The target is a nucleotidyltransferase domain-containing protein from an unclassified Marinobacterium.

Target sequence: MPELSIESLSLSEAELNTVKKILAAEVPNISVLAFGSRVKGNPRKYSDLDLALLTHTPLSLSETARLKDAFDSSNLVWPVDITDWATTSERFRAIINENFVRIQ

Starting antibody Fv, with each chain numbered sequentially: VH: QVQLVQSGAEVKKPGASVKVSCKASGYTFTSYSMHWVRQAPGQGLEWVGWIIVLFNIAFYAQKFRGRVTMTRDTSISTAYMELSRLRSDDTAVYYCARGLTPDNSPALQYWGRGTLVTVSS VL: QAVLTQPPSVSGAPGQRVTISCTGSSSNIGDDNNVHWYQQLPGTAPKLLIYGNNKRPSGVPDRFSGSKSGTSASLAITGLQAEDEADYYCQSVDRSLNTLVFGGGTQLTVL

The predicted pose of the binder on its target:
């Protein structure tokens, strides 16, 4: 079952709300998946949050910069890693498809 | 070698739903997105949406959100588009189309023959 | 209406050159987004004619060419033939909408 429920995501309600608010503000028309250790891995307290943005074309430099700055300026205590779907290899897409949660 | 074979023409009344199928062959179905494009009689091409087949996740043009659902069945390499609450201005030929490459280049190289959906009272 | 603007019609005599313009904006053609072109013969599905601004798929004659500059693109057809009589569409991606966008189409008449 590659898609898991939002409850499988190892984030507090407050952390999830922060992530959703930033994504809605910065990339409102892009679907976003979470994957990696916080979905069905073995996350540590400060493990990265891995996000895949399901883009048609690569994010612009300004979109990328705004998104990274928004997460870096937030109260989240762990890094957020952004994967741009439009530039992602087929092999890495298969890794994402092992287990993911749809956030947006 | 690549083929997209669509279901036959449909005649519907306003308020009904239609589900168009697109069976793919000649390539790895899950490696590509599938697009849906429509064309009303005598009109231009209009993008309806796409589905990322691997994830079963779709994105729709704003005009169709709330009325369209795109799905697929990977066991039979088939994509579907369902349009609900039909009205007369939904009368169009509906095409499925696949991109040229899996890297999200949005050039649509392969097209189905189209499915005419006629909505009339 | 259509996000990309094309002239509704163009015409030319056999053997002549015609061009079809496609005008967009900074949110689509303007920055990094490629333009693709489709030919649609009457009663048929569109056929990819030009991709990546200026590349031809296999089987498309070299008398078809494309170019892009700023927020606009152009399709050129040289040595015009009767069978080129068709509708032509440009297409790009719009970053603001996060969608594919088409031009309104151009009907080419061969005189």

All structures here are generated by a model, and every effect on binding is predicted from them rather than measured.

## Mutant 1

Heavy-chain N104Y is strongly disfavored by the calculation relative to the starting design, our first reference. Asn104, in CDR-H3, lightly touches target Thr55, His56, Trp85, Ala86 and Arg93. A tyrosine ring may be too bulky among so many neighbors, but the mutant has no reliable modelled pose to confirm this.

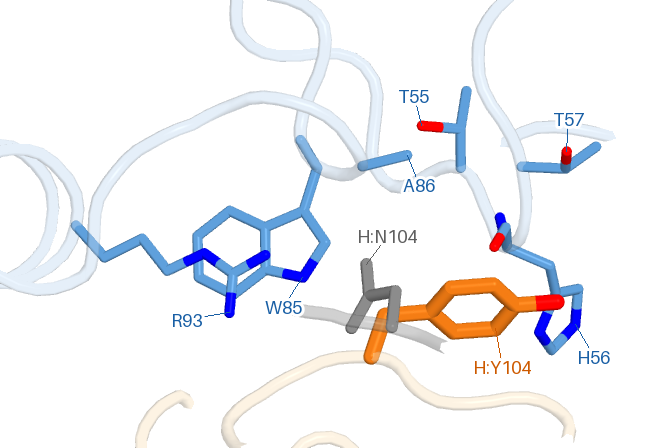
Heavy-chain N104Y laid onto the reference pose, with the old side chain gray, the new one orange, and target residues including Thr55, His56 and Trp85 blue. The close-ups each come from a single predicted structure, whose polar contacts are dashed; the text goes by what most predictions agree on, which may be fewer bonds.

## Mutant 2

With heavy-chain F55T, computed binding goes down, and the reference stands. Phe55, in CDR-H2, lies against a largely hydrophobic target patch formed by Leu33, Leu54, Trp85, Ile96, Asn97 and Phe100. The mutant's placement is uncertain, but threonine is probably too short and polar to cover that surface.

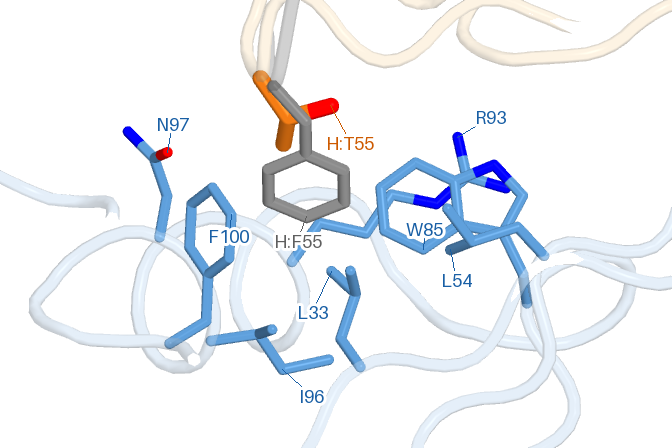
Heavy-chain F55T laid onto the reference pose, near target Leu33, Leu54, Trp85 and Phe100.

## Mutant 3

Heavy-chain I57L/F59I/D103I comes out far behind in the prediction and is dropped. In the reference, CDR-H2 Ile57 rests against target Leu33, Leu54 and Arg102, and Phe59 against target Asn29, while CDR-H3 Asp103 grazes target Ala86 and Arg93. The mutations reshape two packing side chains and remove a charge. No dependable pose results, and their effects cannot be separated.

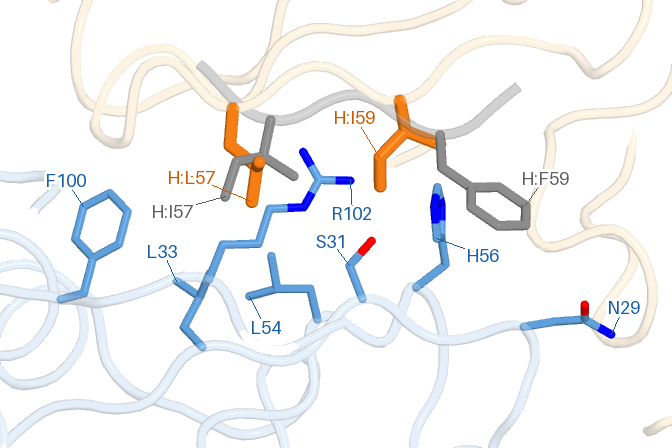
Heavy-chain I57L/F59I with target residues including Asn29, Leu33, Leu54 and Arg102.

## Mutant 4

Heavy-chain S31R with light-chain N98D/L100T is predicted to bind much more weakly, so the starting design remains the reference. There, CDR-H1 Ser31 hydrogen-bonds to target Glu90. In CDR-L3, Asn98 hydrogen-bonds to the backbone of target Asn29 and, through its own backbone, to target His56, which Leu100 also contacts.

An aspartate side chain cannot donate a hydrogen bond as asparagine does, and threonine offers less nonpolar surface than leucine. Either could matter, although the mutant cannot be placed with confidence.

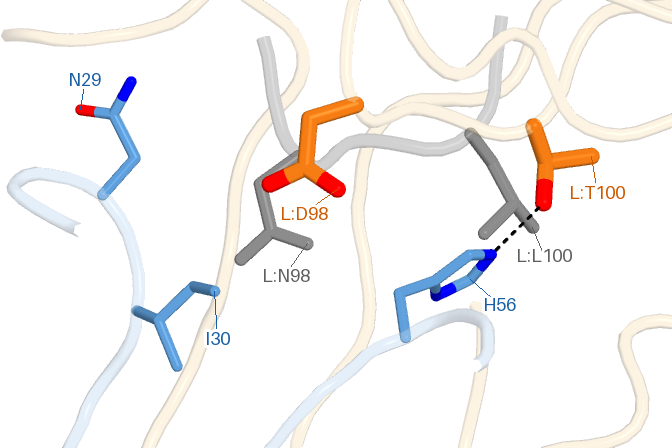
Light-chain N98D/L100T beside target Asn29, Ile30 and His56.

## Mutant 5

Heavy-chain S33V/F55L with light-chain D31A comes out far ahead in the prediction and becomes the reference. Heavy-chain Leu55 keeps the phenylalanine's contacts with target Leu54, Trp85, Asn97 and Phe100, but gives up Leu33 and Ile96. Unlike threonine, leucine preserves a wholly nonpolar side chain at this patch.

Neither position 33 in CDR-H1 nor position 31 in CDR-L1 contacts the target steadily, before or after. Elsewhere, light-chain Arg95 gains a hydrogen bond to target Thr57. These contacts do not readily explain so large a gain, and no single mutation can take the credit.

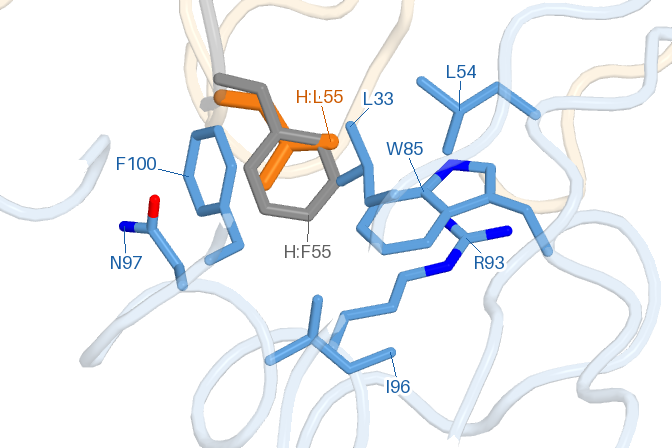
Heavy-chain F55L among target residues including Leu54, Trp85, Asn97 and Phe100.

## Mutant 6

Heavy-chain Q109A leaves computed binding essentially unchanged and is not carried forward. Neither side chain at this CDR-H3 position has a lasting target contact. The hydrogen bond from light-chain Arg95 to target Thr57 disappears, which suggests that this bond alone contributes little.

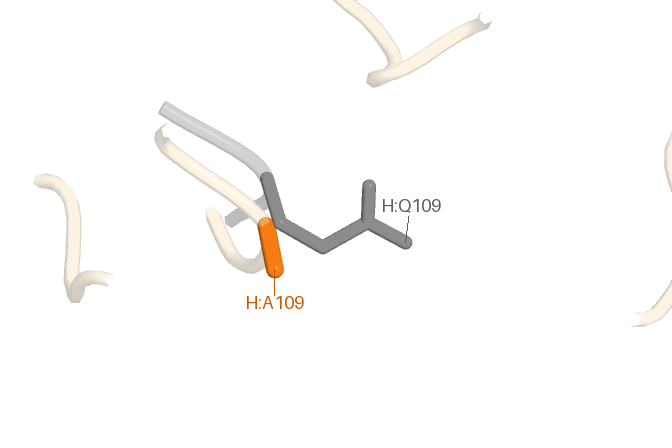
Heavy-chain Q109A, with no target residue close enough to be drawn.

## Mutant 7

For heavy-chain L54Q/P102D with light-chain R95Y, the predicted effect is strongly negative, and the reference is kept. Heavy-chain Leu54, in CDR-H2, sits against target Trp85, Arg93 and Asn97, while CDR-H3 Pro102 just brushes Arg93. Light-chain Arg95, in CDR-L3, hydrogen-bonds to target Thr57 and the Pro58 backbone, and forms a salt bridge with Glu63.

The mutant's binding mode is unresolved. Tyrosine cannot supply that salt bridge, but the more polar heavy-chain residues may also contribute to the loss.

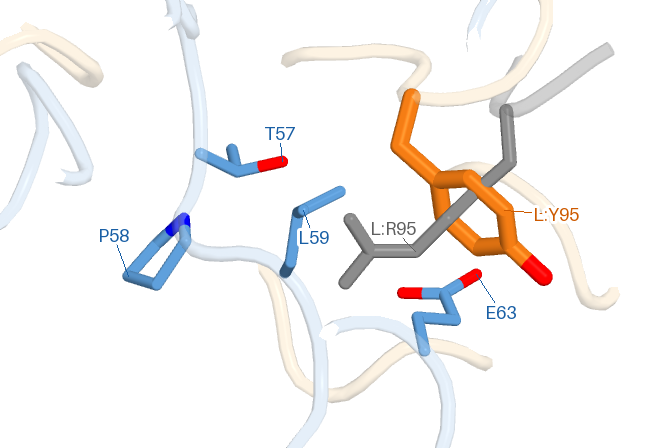
Light-chain R95Y beside target Thr57, Pro58, Leu59 and Glu63.

## Mutant 8

The calculation heavily disfavors heavy-chain L55F/N104L with light-chain N54S, so none is retained. Position 55 returns to phenylalanine at the hydrophobic patch, and CDR-L2 Asn54 has no steady target contact to lose. In the current reference, heavy-chain Asn104 hydrogen-bonds to the backbone of target Thr55, which a leucine side chain cannot do. That is a plausible cost, though with three mutations and no trustworthy pose it remains an inference.

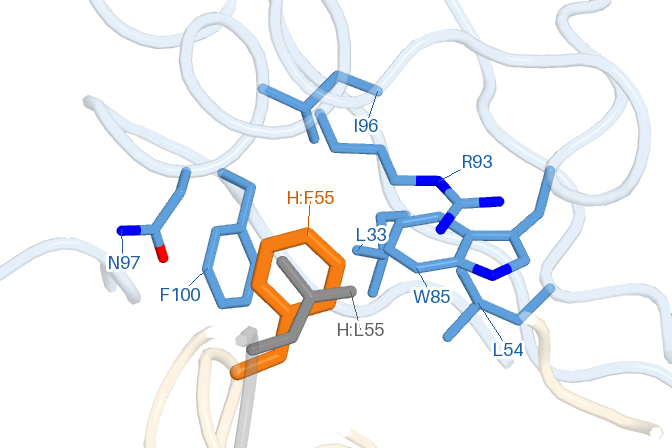
Heavy-chain L55F with target residues including Leu33, Leu54, Trp85 and Phe100.

## Mutant 9

Computed binding goes down sharply with heavy-chain L54D, and the reference holds. The leucine lies against target Trp85, Arg93 and Asn97, whereas the aspartate mutant finds no convincing pose. A nearby arginine does not guarantee a useful salt bridge. The likely problem is that a short, charged side chain loses nonpolar packing and is costly to strip of water.

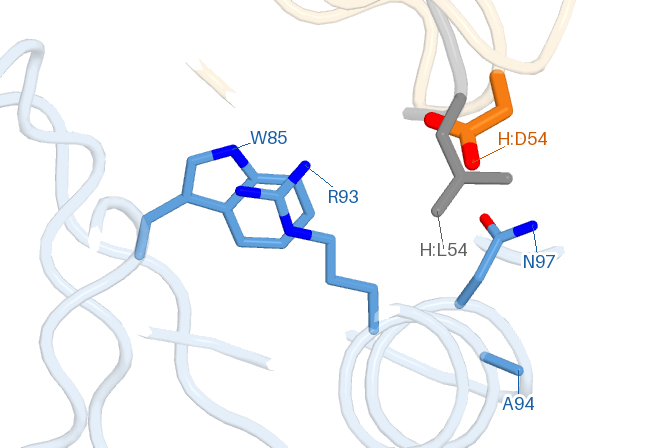
Heavy-chain L54D near target Trp85, Arg93, Ala94 and Asn97.

## Mutant 10

Heavy-chain L55Q/N104Y with light-chain N98Y is predicted to bind far more weakly and is set aside. Glutamine brings a polar amide to the patch around target Trp85 and Phe100. The tyrosines replace asparagines that hydrogen-bond to the target backbone at Thr55 and Asn29. The new contacts cannot be established, but N104Y was already costly alone in the starting design and may account for much of the drop.

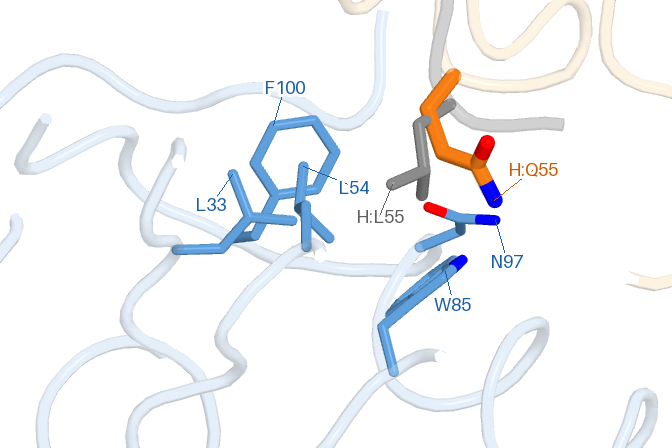
Heavy-chain L55Q with target Leu33, Leu54, Trp85, Asn97 and Phe100.

## Mutant 11

Heavy-chain L54Y/D103Q with light-chain N33D comes out about level in the prediction, leaving the reference in place. Heavy-chain Tyr54 keeps contact with target Arg93 and Asn97 and exchanges Trp85 for Ala94. Two glancing contacts give way to hydrogen bonds: heavy-chain Gln103 reaches the backbone of target Thr88, and CDR-L1 Asp33 reaches target Thr57. Meanwhile, light-chain Arg95 loses its bond to Thr57.

New hydrogen bonds need not bring a net gain, since they also replace bonds to water. Tyrosine appears tolerable at heavy-chain position 54, at least in this combination.

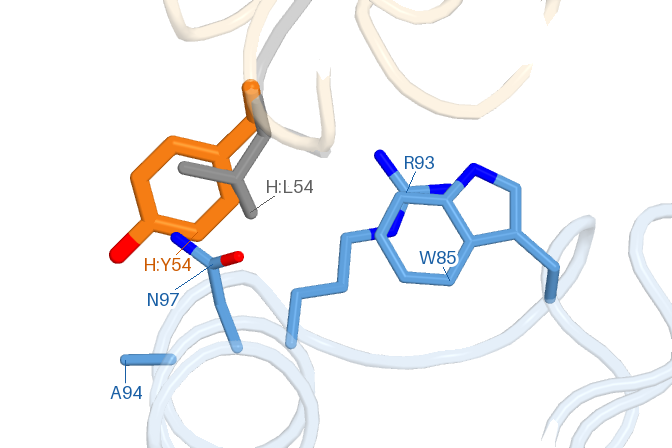
Heavy-chain L54Y beside target Trp85, Arg93, Ala94 and Asn97.

## Mutant 12

The predicted effect of heavy-chain S31R alone is roughly neutral, so serine stays. Its hydrogen bond to target Glu90 is replaced by packing and a salt bridge with the same residue, a benefit perhaps offset by the cost of ordering a long, flexible arginine. This points to the light-chain mutations as the source of the loss in mutant 4, although the reference has since changed.

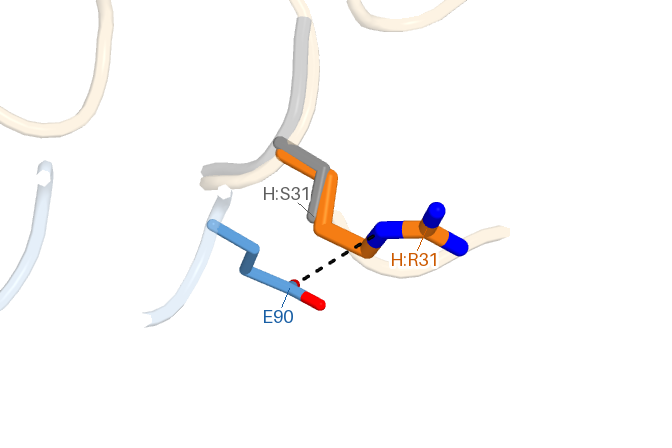
Heavy-chain S31R next to target Glu90.

## Mutant 13

Light-chain R95N comes out behind in the prediction and is not kept. Arginine makes hydrogen bonds to target Thr57 and the Pro58 backbone, plus the salt bridge with Glu63, whereas asparagine only skims Thr57. Polarity alone seems insufficient here, probably because these interactions need arginine's reach and positive charge.

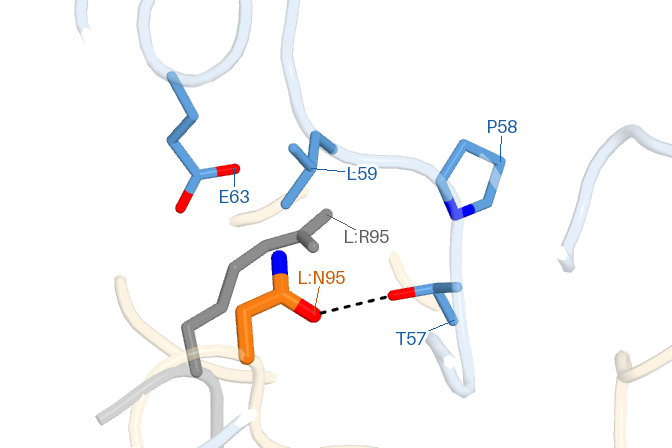
Light-chain R95N with target Thr57, Pro58, Leu59 and Glu63.

## Mutant 14

With light-chain R95V, computed binding falls steeply, and arginine again stays. Valine makes no persistent target contact, so the hydrogen bonds and the salt bridge to target Glu63 are gone. It fares worse than asparagine, possibly because a short, branched, nonpolar side chain suits this polar site even less or alters the loop's shape.

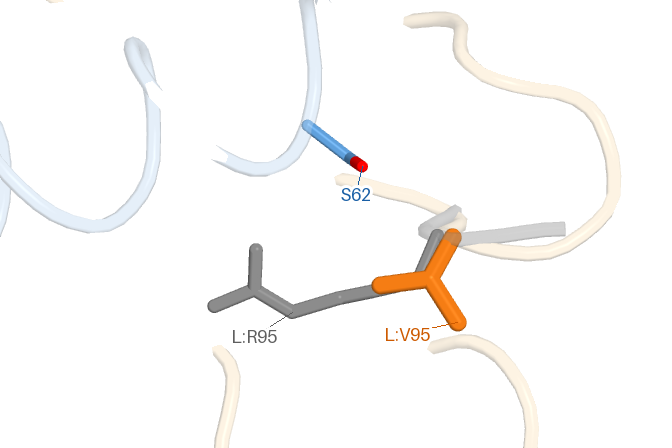
Light-chain R95V near target Ser62, with the reference binder laid onto the mutant's pose.

## Mutant 15

Heavy-chain P102W is predicted to bind more tightly and becomes the reference. Where proline only brushes target Arg93, tryptophan lies against Thr88, Ser89 and Arg93. The gain belongs to this one mutation, and probably arises because the broad indole ring covers surface that proline leaves unused. Aromatic rings also tend to pair well with arginine.

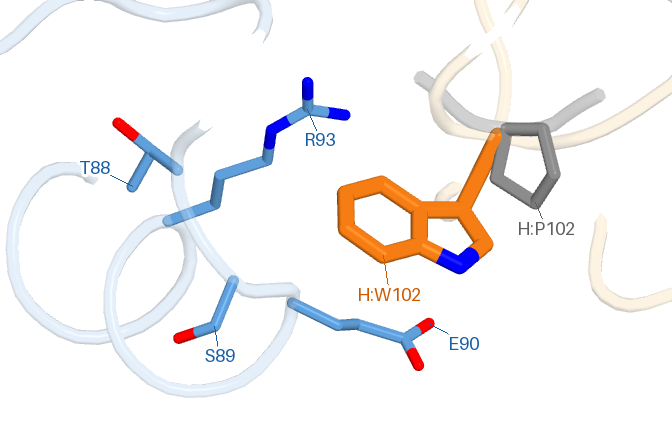
Heavy-chain P102W with target Thr88, Ser89, Glu90 and Arg93.

## The final design and the target's preferences

Mutant 15 is the best design overall, carrying heavy-chain S33V/F55L/P102W and light-chain D31A. Its interface is modelled with confidence, and it is predicted to bind far more tightly than the starting design.

Final sequence: VH: QVQLVQSGAEVKKPGASVKVSCKASGYTFTSYVMHWVRQAPGQGLEWVGWIIVLLNIAFYAQKFRGRVTMTRDTSISTAYMELSRLRSDDTAVYYCARGLTWDNSPALQYWGRGTLVTVSS VL: QAVLTQPPSVSGAPGQRVTISCTGSSSNIGADNNVHWYQQLPGTAPKLLIYGNNKRPSGVPDRFSGSKSGTSASLAITGLQAEDEADYYCQSVDRSLNTLVFGGGTQLTVL

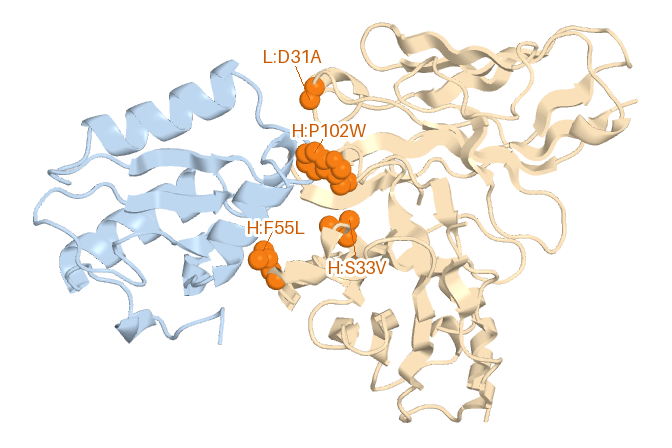
The whole final complex, with the target pale blue, the binder pale orange, and side chains that differ from the start as orange spheres.

The predictions favor hydrophobic CDR-H2 side chains, namely Ile52, Leu55 and Ile57, over the patch formed by target Leu54, Trp85 and Phe100. Leu55 is supported only together with heavy-chain Val33 and light-chain Ala31. Heavy-chain position 54 suits leucine, or possibly tyrosine, against target Arg93 and Asn97. In CDR-H3, the calculation prefers a broad tryptophan at 102 and a small, polar asparagine at 104.

On the light chain, it favors a long, positive arginine at 95, facing target Glu63 and the Pro58 backbone. The best design also keeps light-chain Asn98 against target Asn29, and surrounds target His56 with heavy-chain Trp47, Trp50 and Pro106 and light-chain Val93 and Leu100, although none of these is tested alone.

The clearest choices to avoid, according to the predictions, are aspartate at heavy-chain 54, a small polar residue such as threonine at heavy-chain 55, bulky tyrosine at heavy-chain 104, and short, uncharged side chains at light-chain 95.